# Fitting a helical minibinder to a charged face of IF-3

Charged protein surfaces pose an awkward problem: their side chains are comfortable in water, and a binder has to compensate for the water it displaces. This site on translation initiation factor IF-3, from a Planctomycetota bacterium, mixed lysines, arginines and glutamates with a few hydrophobic residues, mostly on strands and loops.

Target sequence: MRINRQIRLPRVFLIDDQGEAIGEIDTADAIARAESAGLDLVEVSPNERPPVCKILDYGKHKYRQKKKQATQKSHQAKLKEVRVQPRTDEHDLQVRLKQANKFLEHGDKVLVSCRFKGREITHKEFGFRLMDRFRDELKMICKVEKDASMEGRRMTMMLAPLTLEQKKKLQKEADEAAKKASGDSQRKRRVITLAEQSEGSKPAENEAETSDA

The starting design was a 94-residue minibinder: HEMTPEERIEYLEEEMEELRKEMEQDERILRRLRRKLKIAKIELEENPEEREEIMQRIQYYIMRIEIFEEDMQEDEEELRELREEIREIKREQQ

Folding the sequences together gives this model.
Amino acid sequence: MRINRQIRLPRVFLIDDQGEAIGEIDTADAIARAESAGLDLVEVSPNERPPVCKILDYGKHKYRQKKKQATQKSHQAKLKEVRVQPRTDEHDLQVRLKQANKFLEHGDKVLVSCRFKGREITHKEFGFRLMDRFRDELKMICKVEKDASMEGRRMTMMLAPLTLEQKKKLQKEADEAAKKASGDSQRKRRVITLAEQSEGSKPAENEAETSDA
Amino acid sequence: HEMTPEERIEYLEEEMEELRKEMEQDERILRRLRRKLKIAKIELEENPEEREEIMQRIQYYIMRIEIFEEDMQEDEEELRELREEIREIKREQQ
């Protein structure tokens, strides 16, 4: 790992000591910035063109690297994708909801993804309605980590699983609400699958026009 | 209701132009995502105490990159299909 004047390329991609990408800059200027901050210019990605350099304390960096090698985690939560189309019918939607539920139950995050093709982009409400379905029907086992938003022609929303404590808290609140609705009639209604998953669903609203042309 | 061969070709050419605009937008998104991934990989090395959060962001960027790369492939195939449809219409005029 090259530092400071060991970096002989004329230009580098600089990331400053605050983590901000400055962009491509003369290596001499990058070194001067590091010296002004009392830090080092470190070539952290030498295989890039231009190479990526960062202003940091090299001694602390090496210490953190050695410490990190001594600790490894055997398991990490994964990210899974669930795709829908703007005009996904109810049957296919239920398949996707079950798929998302399975991923969330295993502790994985879910990116719900909807691509708009051609004129479908004029009816973004179809996508938001689908995202509302995912949020509402899965609310007992997940939280929305990133709200539904457009990036280009694709709408995405990220769901993260609830912790066991969060799940139990929501279940207690649901049970208390059922008791306030006076009596045992609500307890007789059970869903064959995971019960809490089915209770929050709402019918979709018919706000969008059909454009089957 | 019935379009002439010339009208059908014009319609298809407009579809192709819109598709090329979509592809340009996706290319810009891909460039941003690749840059964000590069920075996140560096942050991973610099911040061992935040490793799990940074790894989650890296997974997110990788998944989004793969999604848009697939979108670009689908768009390229659709563009080829539109060109072939125009050729079929021109053959029918002979």
């Amino acid at each position: 790992m090259r530092i400071n004047r060991q970096i002989r390329l004329p230009r580098v991609f600089l990331i400053d000591d605050q983590g901000e990408a400055i962009g491509e800059i003369d290596t001499a200027d990058a070194i001067a910035r590091a010296e002004s901050a009392g830090l080092d210019l470190v070539e952290v990605s030498p295989n890039e063109r231009p190479p990526v350099c960062k202003i940091l304390d090299y001694g602390k960096h090496k210490y953190r690297q050695k410490k990190k090698q001594a600790t490894q985690k055997s398991h990490q939560a994964k990210l899974k994708e669930v795709r829908v189309q703007p005009r996904t019918d109810e049957h296919d939607l239920q398949v996707r909801l079950k798929q998302a539920n399975k991923f969330l139950e295993h502790g994985d995050k879910v990116l719900v993804s909807c691509r708009f093709k051609g004129r479908e982009i004029t009816h973004k409400e179809f996508g938001f309605r689908l995202m509302d379905r995912f949020r509402d029907e899965l609310k007992m086992i997940c939280k929305v980590e990133k709200d539904a938003s457009m990036e280009g022609r694709r709408m995405t929303m990220m769901l993260a699983p609830l912790t066991l404590e969060q799940k139990k808290k929501l279940q207690k609140e649901a049970d208390e609400a059922a008791k306030k609705a006076s009596g045992d009639s609500q307890r007789k209604r059970r869903v064959i699958t995971l019960a809490e998953q089915s209770e929050g669903s709402k019918p979709a609203e018919n706000e969008a026009e059909t454009s089957d042309a | 209701h019935e379009m002439t061969p010339e009208e059908r070709i014009e319609y298809l050419e407009e579809e192709m132009e819109e598709l090329r605009k979509e592809m340009e937008q996706d290319e810009r998104i891909l460039r941003r995502l690749r840059r964000k991934l590069k920075i996140a990989k560096i942050e991973l090395e610099e911040n061992p105490e935040e490793r799990e959060e940074i790894m989650q962001r890296i997974q997110y960027y990788i998944m989004r990159i793969e999604i848009f790369e697939e979108d670009m492939q689908e768009d390229e195939e659709e563009l080829r299909e539109l060109r072939e449809e125009i050729r079929e219409i021109k053959r029918e005029q002979q």

All structures and effects described here came from computational prediction and may not reflect real binding. Mutations always refer to the binder, and each mutant was built on and compared with the best design so far.

## Mutant 1

The binder with p.Glu46Pro/p.Tyr60Glu/p.Asp71Leu was predicted to bind far less avidly than the starting design. Glu46 had rested against target Lys54, Tyr60 had covered target Leu79, Lys146 and Met158, and Asp71 had formed salt bridges with target Arg115 and Arg154. The mutant could not be placed reliably. Proline in a helix, charge against hydrophobic residues and lost ion pairs were all plausible causes.

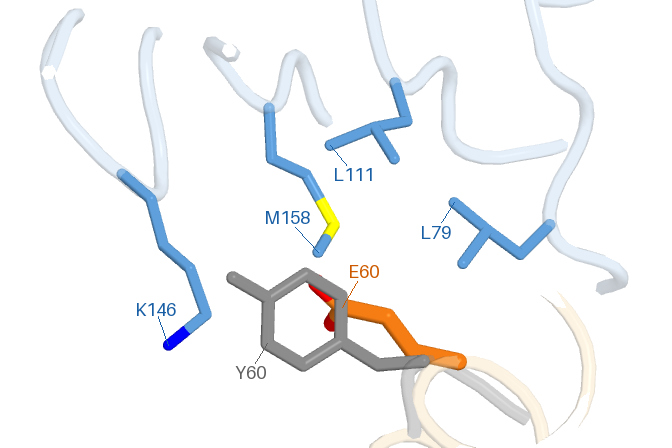
Close-up of p.Tyr60Glu, overlaid on the earlier pose, with the old side chain gray, the new one orange, and target Leu79, Leu111, Lys146 and Met158 blue. The close-ups each come from a single predicted structure, whose polar contacts are dashed; some don't hold up in repeat predictions, and the text doesn't count them.

## Mutant 2

With p.Glu52Asp, predicted affinity stayed about the same. Glu52 had no consistent partner, whereas the shorter aspartate touched and hydrogen-bonded to target Gln76. An exposed hydrogen bond may merely replace one with water, and the mutation was not kept.

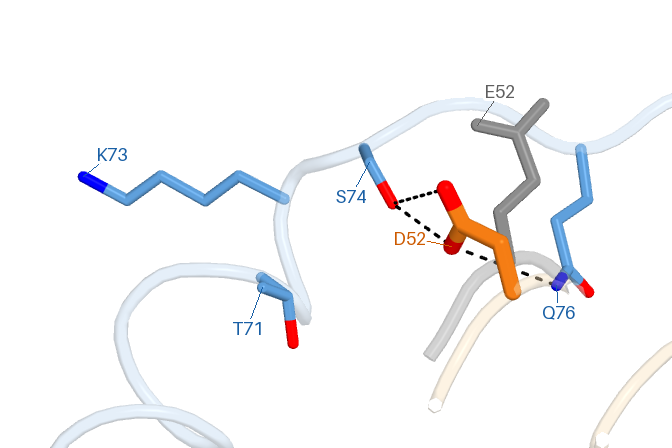
p.Glu52Asp beside target Thr71, Lys73, Ser74 and Gln76.

## Mutant 3

The computed effect of p.Arg51Asp on binding was roughly neutral. Arg51 had only grazed target Lys68. Aspartate settled against that lysine, while binder Gln25 lost contact with target Gly152. Opposite charges looked a better match, but no salt bridge appeared, and Arg51 stayed.

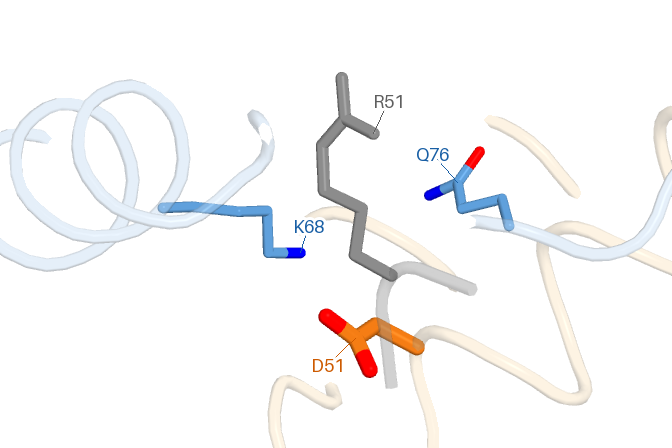
p.Arg51Asp with target Lys68 and Gln76.

## Mutant 4

Given p.Arg51Trp, the variant was expected to roughly equal the starting design in binding. The binder shifted, and the indole lay against target His75 in place of arginine's glancing contact with Lys68. Since positive, negative and aromatic side chains fared alike, position 51 probably contributed little. The starting design remained the best so far.

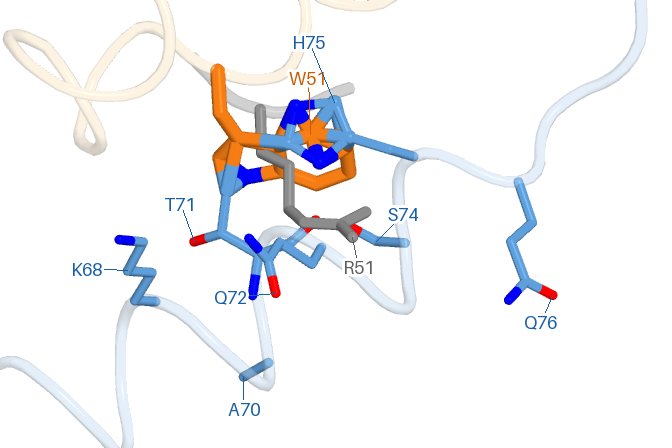
p.Arg51Trp among target Lys68, Gln72, His75 and Gln76.

## Mutant 5

The binder carrying p.Leu33Tyr was predicted to bind more avidly. Leu33 had made no lasting target contact, but tyrosine reached Glu151, leaning on it and forming a hydrogen bond. A phenol suits glutamate, offering a ring for its methylenes and a hydroxyl for its carboxylate. That apparently outweighed the contacts lost as the pose moved, between binder Gln25 and target Gly152 and between binder Phe68 and target Glu151. This became the best design so far.

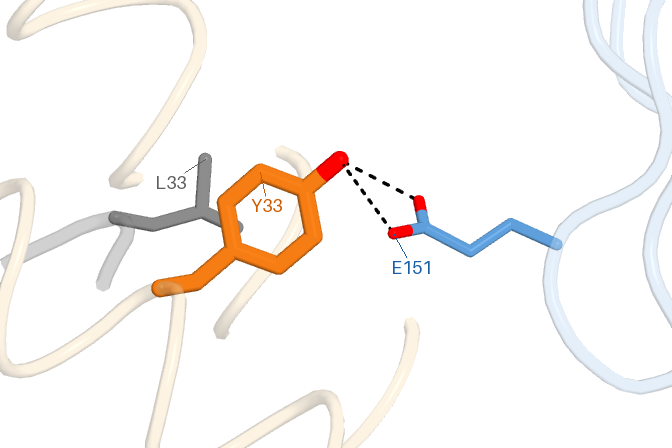
p.Leu33Tyr next to target Glu151.

## Mutant 6

With p.Gln56Ile/p.Met63Lys/p.Phe68Trp, modelled affinity fell sharply, so Tyr33 alone was carried forward. Ile56 could not reproduce glutamine's hydrogen bond to target Lys109. Met63 had nestled among target Leu79, Lys80, Glu81 and Leu111, whereas lysine retained only Leu79. Trp68 made fuller contact with target Glu151 than phenylalanine had. Putting a charge into methionine's partly hydrophobic seat seemed the likeliest cost, though it was not tested alone.

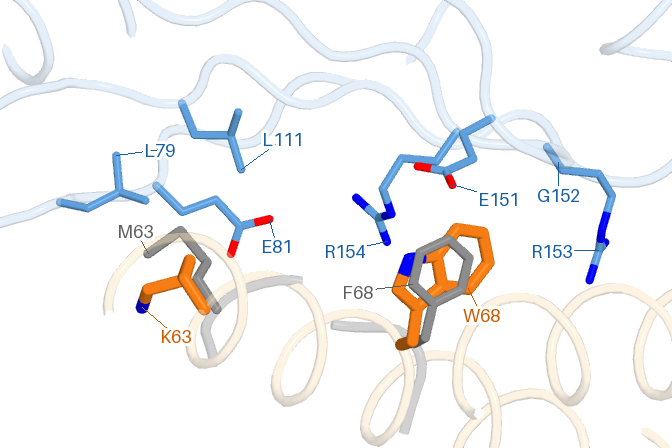
p.Met63Lys and p.Phe68Trp with target Leu79, Glu81, Leu111, Glu151 and Arg154.

## Mutant 7

The pair p.Glu18Gln/p.Gln25Asn was computed to favor binding, and both mutations joined the best design so far. Position 18 had no stable target partner before or after, and Asn25 skimmed target Gly152 just as glutamine had. The pose changed, but these contacts did not explain the gain.

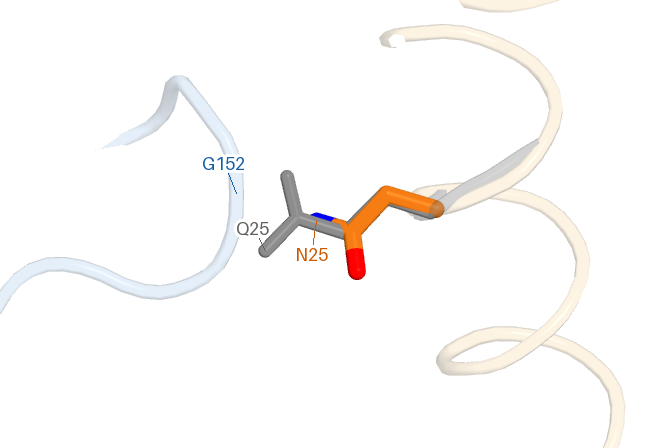
p.Gln25Asn near target Gly152, with the old binder overlaid on the new pose.

## Mutant 8

Given p.Ile29Val/p.Asp75Leu, the variant was expected to fall far short in binding, and it was set aside. The smaller valine lost isoleucine's contact with target Glu151, and Leu75 only brushed target Arg115, where aspartate had formed a salt bridge. The binder moved, and its Glu74 separated from target Lys117. Lost packing, lost charge pairing or both could have been responsible.

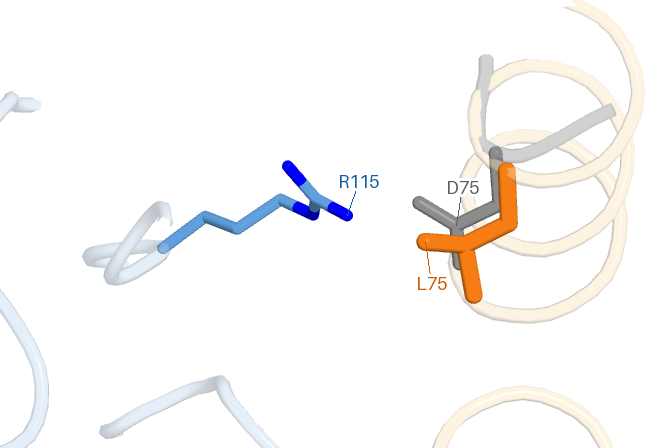
p.Asp75Leu beside target Arg115.

## Mutant 9

The binder with p.Glu22Asp/p.Pro48Gln/p.Asp71Glu was predicted to bind less avidly and was dropped. Asp22 still touched target Arg153 but lacked glutamate's salt bridge, and loop position 48 remained without a partner. The longer Glu71 stayed paired with target Arg154 but no longer with Arg115.

In the altered pose, binder Gln59 gained packing against target Lys78 and Leu79, while binder Arg32 and Glu74 lost their salt bridges to target Glu151 and Lys117, respectively. Preserving charge had not preserved the ion pairs.

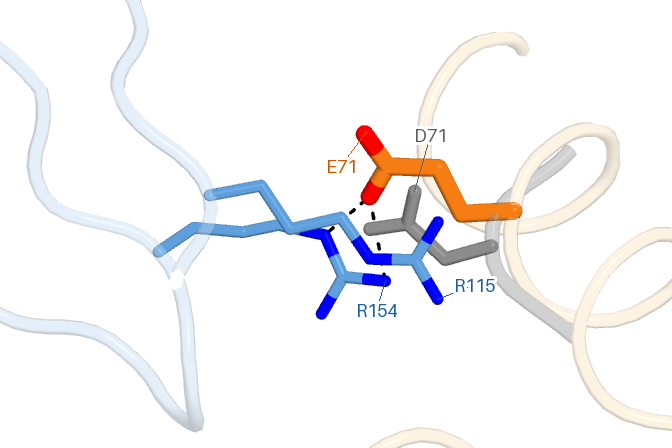
p.Asp71Glu with target Arg115 and Arg154.

## Mutant 10

With p.Glu22Asp/p.Gln56Ala/p.Leu82Phe, predicted affinity increased, and all three were carried forward. Asp22 again gave up the salt bridge to target Arg153 while staying in contact. Ala56 lost glutamine's hydrogen bond to the backbone of target Ala77, and neither residue at 82 engaged the target. The contacts offered no explanation, although alanine's preference for helices might have helped. The lost interactions appeared dispensable in this combination.

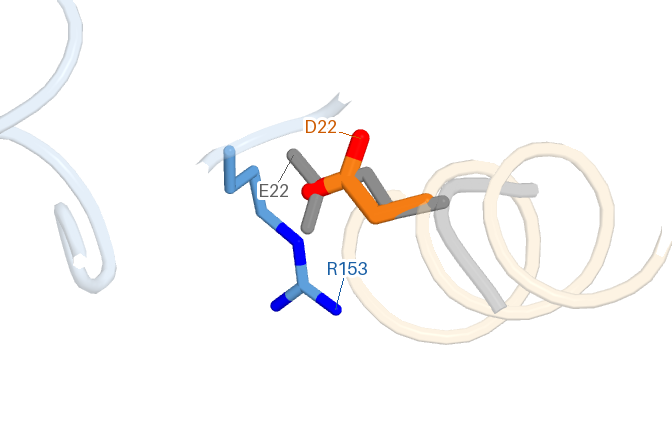
p.Glu22Asp beside target Arg153.

## Mutant 11

The computed effect of p.Gln59Val/p.Asp71Gln/p.Asp75Gln was unfavorable for binding, so mutant 10 remained the best design so far. Val59 traded hydrogen bonds to the backbone of target Ala77 and Leu79 for packing against His75, Gln76 and Leu79. Gln71 touched target Arg115 and hydrogen-bonded to Arg154, and Gln75 hardly reached Arg115. Being neutral, neither could preserve the aspartates' salt bridges.

The repositioned binder also lost the pairing of its Glu74 with target Lys117. A new hydrogen bond from binder Arg64 to target Thr156 and a salt bridge from binder Glu78 to target Arg115 apparently did not compensate.

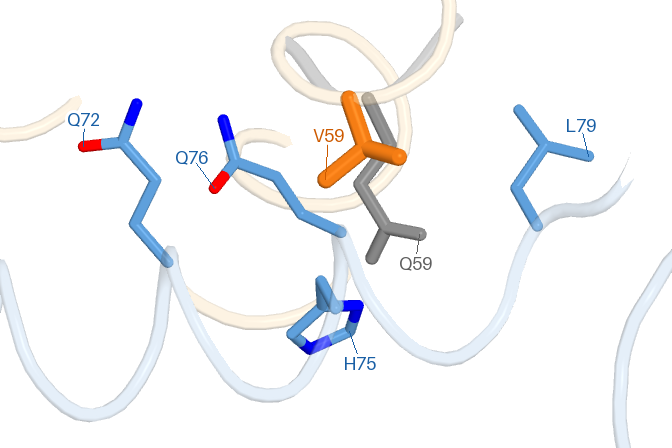
p.Gln59Val with target Gln72, His75, Gln76 and Leu79, with the old binder overlaid on the new pose.

## Mutant 12

Given p.Met55Leu/p.Arg64Met, the variant was expected to trail far behind in binding, and neither mutation was kept. Leu55 grazed target Gln76, where methionine had no regular contact. Arg64 had formed a salt bridge with target Glu151, but uncharged Met64 only brushed Glu151 and Leu111. As the pose shifted, binder Phe68 settled against target Glu151 and binder Glu74 parted from target Lys117.

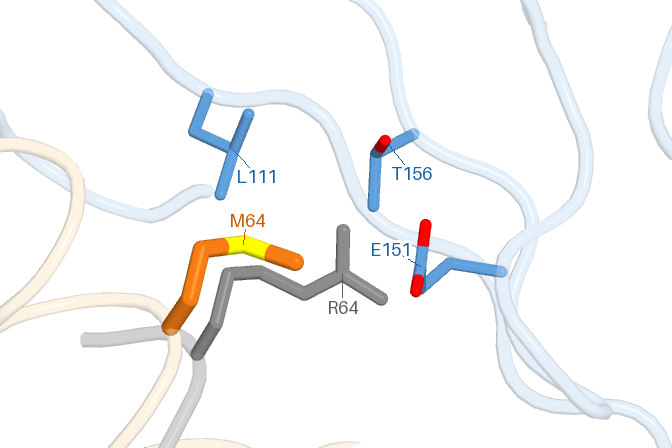
p.Arg64Met, in the double mutant, with target Leu111, Glu151 and Thr156.

## Mutant 13

The binder with p.Arg64Met alone was predicted to bind less avidly, so Arg64 stayed. Again the salt bridge to target Glu151 gave way to glancing contacts, binder Phe68 gained packing there, and binder Glu74 lost target Lys117. This isolated a cost at position 64, most likely from removing the positive charge. The steeper decline in mutant 12 suggested that Leu55 had added a penalty.

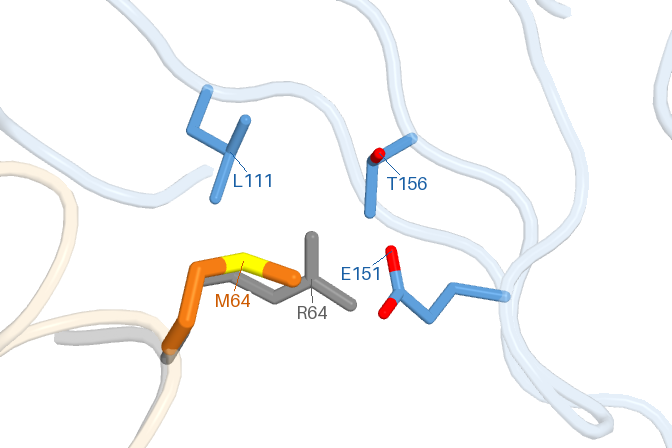
p.Arg64Met on its own with target Leu111, Glu151 and Thr156.

## Mutant 14

With p.Met63Leu, modelled affinity was essentially unchanged, and methionine was retained. Leucine kept the contacts with target Leu79, Glu81 and Leu111, losing only Lys80. Alongside the lysine in mutant 6, this suggested that hydrophobic bulk mattered more here than exact shape.

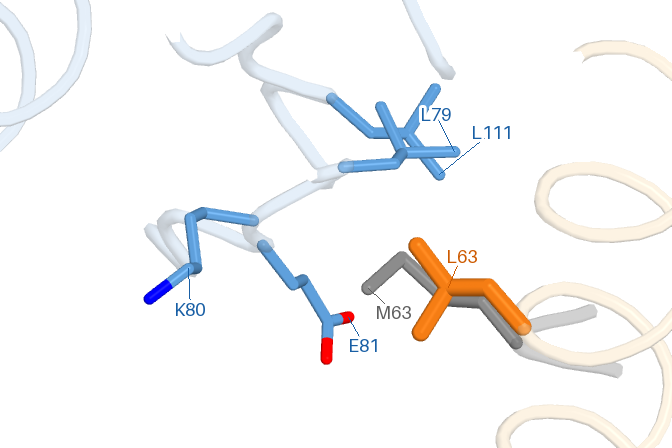
p.Met63Leu among target Leu79, Lys80, Glu81 and Leu111.

## Mutant 15

The pair p.Arg64Tyr/p.Asp71Glu was computed to be strongly unfavorable for binding and was discarded. Tyr64 lost arginine's salt bridge and made only marginal contact with target Glu151 and Thr156. This time Glu71 kept aspartate's pairing with target Arg115 and Arg154, although the binder shifted and its Glu74 lost target Lys117. That pointed toward position 64, without clearing the longer acid.

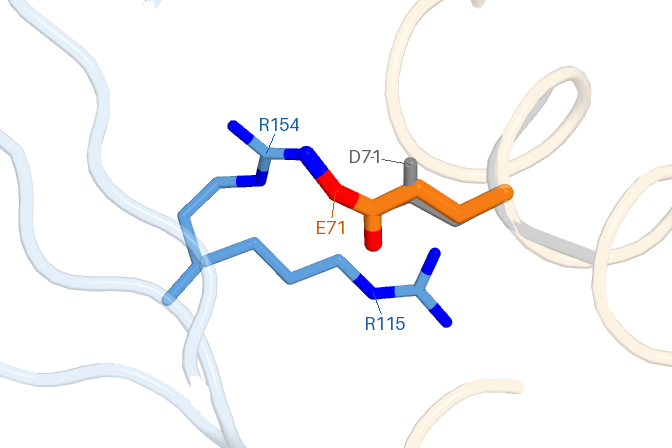
p.Asp71Glu with target Arg115 and Arg154, with the old binder overlaid on the new pose.

## Mutant 16

Given p.Arg64Met/p.Glu78Asp/p.Lys90Arg, the variant was expected to bind far more weakly and was not adopted. No reliable complex emerged. Arg64 had paired with target Glu151, whereas Glu78 and Lys90 had lacked consistent partners. The decline exceeded that with Met64 alone, implicating one or both added mutations for reasons the contacts did not reveal.

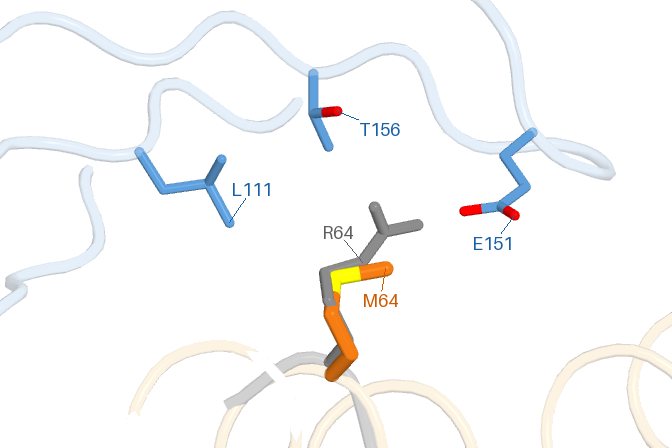
p.Arg64Met, overlaid on the earlier pose, with target Leu111, Glu151 and Thr156.

## What the predictions favored

The overall best was mutant 10, carrying p.Glu18Gln/p.Glu22Asp/p.Gln25Asn/p.Leu33Tyr/p.Gln56Ala/p.Leu82Phe. It had a confidently modelled interface and was predicted to bind far better than the starting design.

Final sequence: HEMTPEERIEYLEEEMEQLRKDMENDERILRRYRRKLKIAKIELEENPEEREEIMARIQYYIMRIEIFEEDMQEDEEELREFREEIREIKREQQ

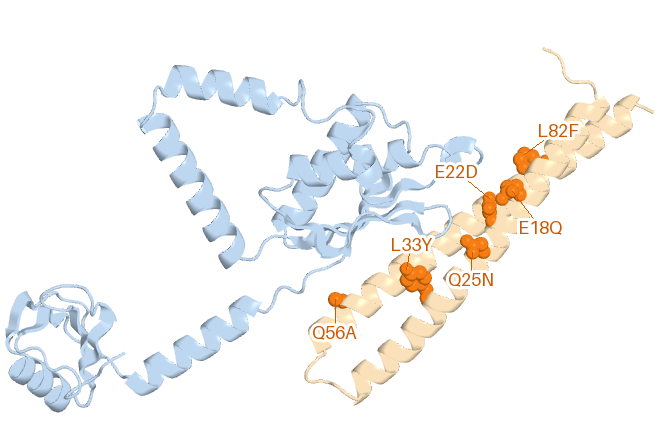
The final complex, with the target pale blue, the binder pale orange and side chains that differ from the start shown as orange spheres.

The predictions favored a binder that matched each patch of this target. Around target Glu151, that meant a positive arginine at binder position 64 and a hydrogen-bonding tyrosine at 33, each supported by a single mutation, with Ile29 and Arg32 alongside. Near target Leu79, Leu111 and Met158, the preferred design used aromatic Tyr60 and a hydrophobic residue at 63, either methionine or leucine, while Gln59 hydrogen-bonded to the target backbone. Facing target Arg83, Arg115, Lys117 and Arg154, it presented the acids Glu70, Asp71, Glu74 and Asp75.

The clearest change to avoid was removing the charge at 64. Combined mutations also argued, less directly, against placing charge at 60 or 63, shrinking Ile29, lengthening Asp71, or neutralizing Asp71 or Asp75. Extra contacts at peripheral positions 51 and 52 brought no predicted benefit.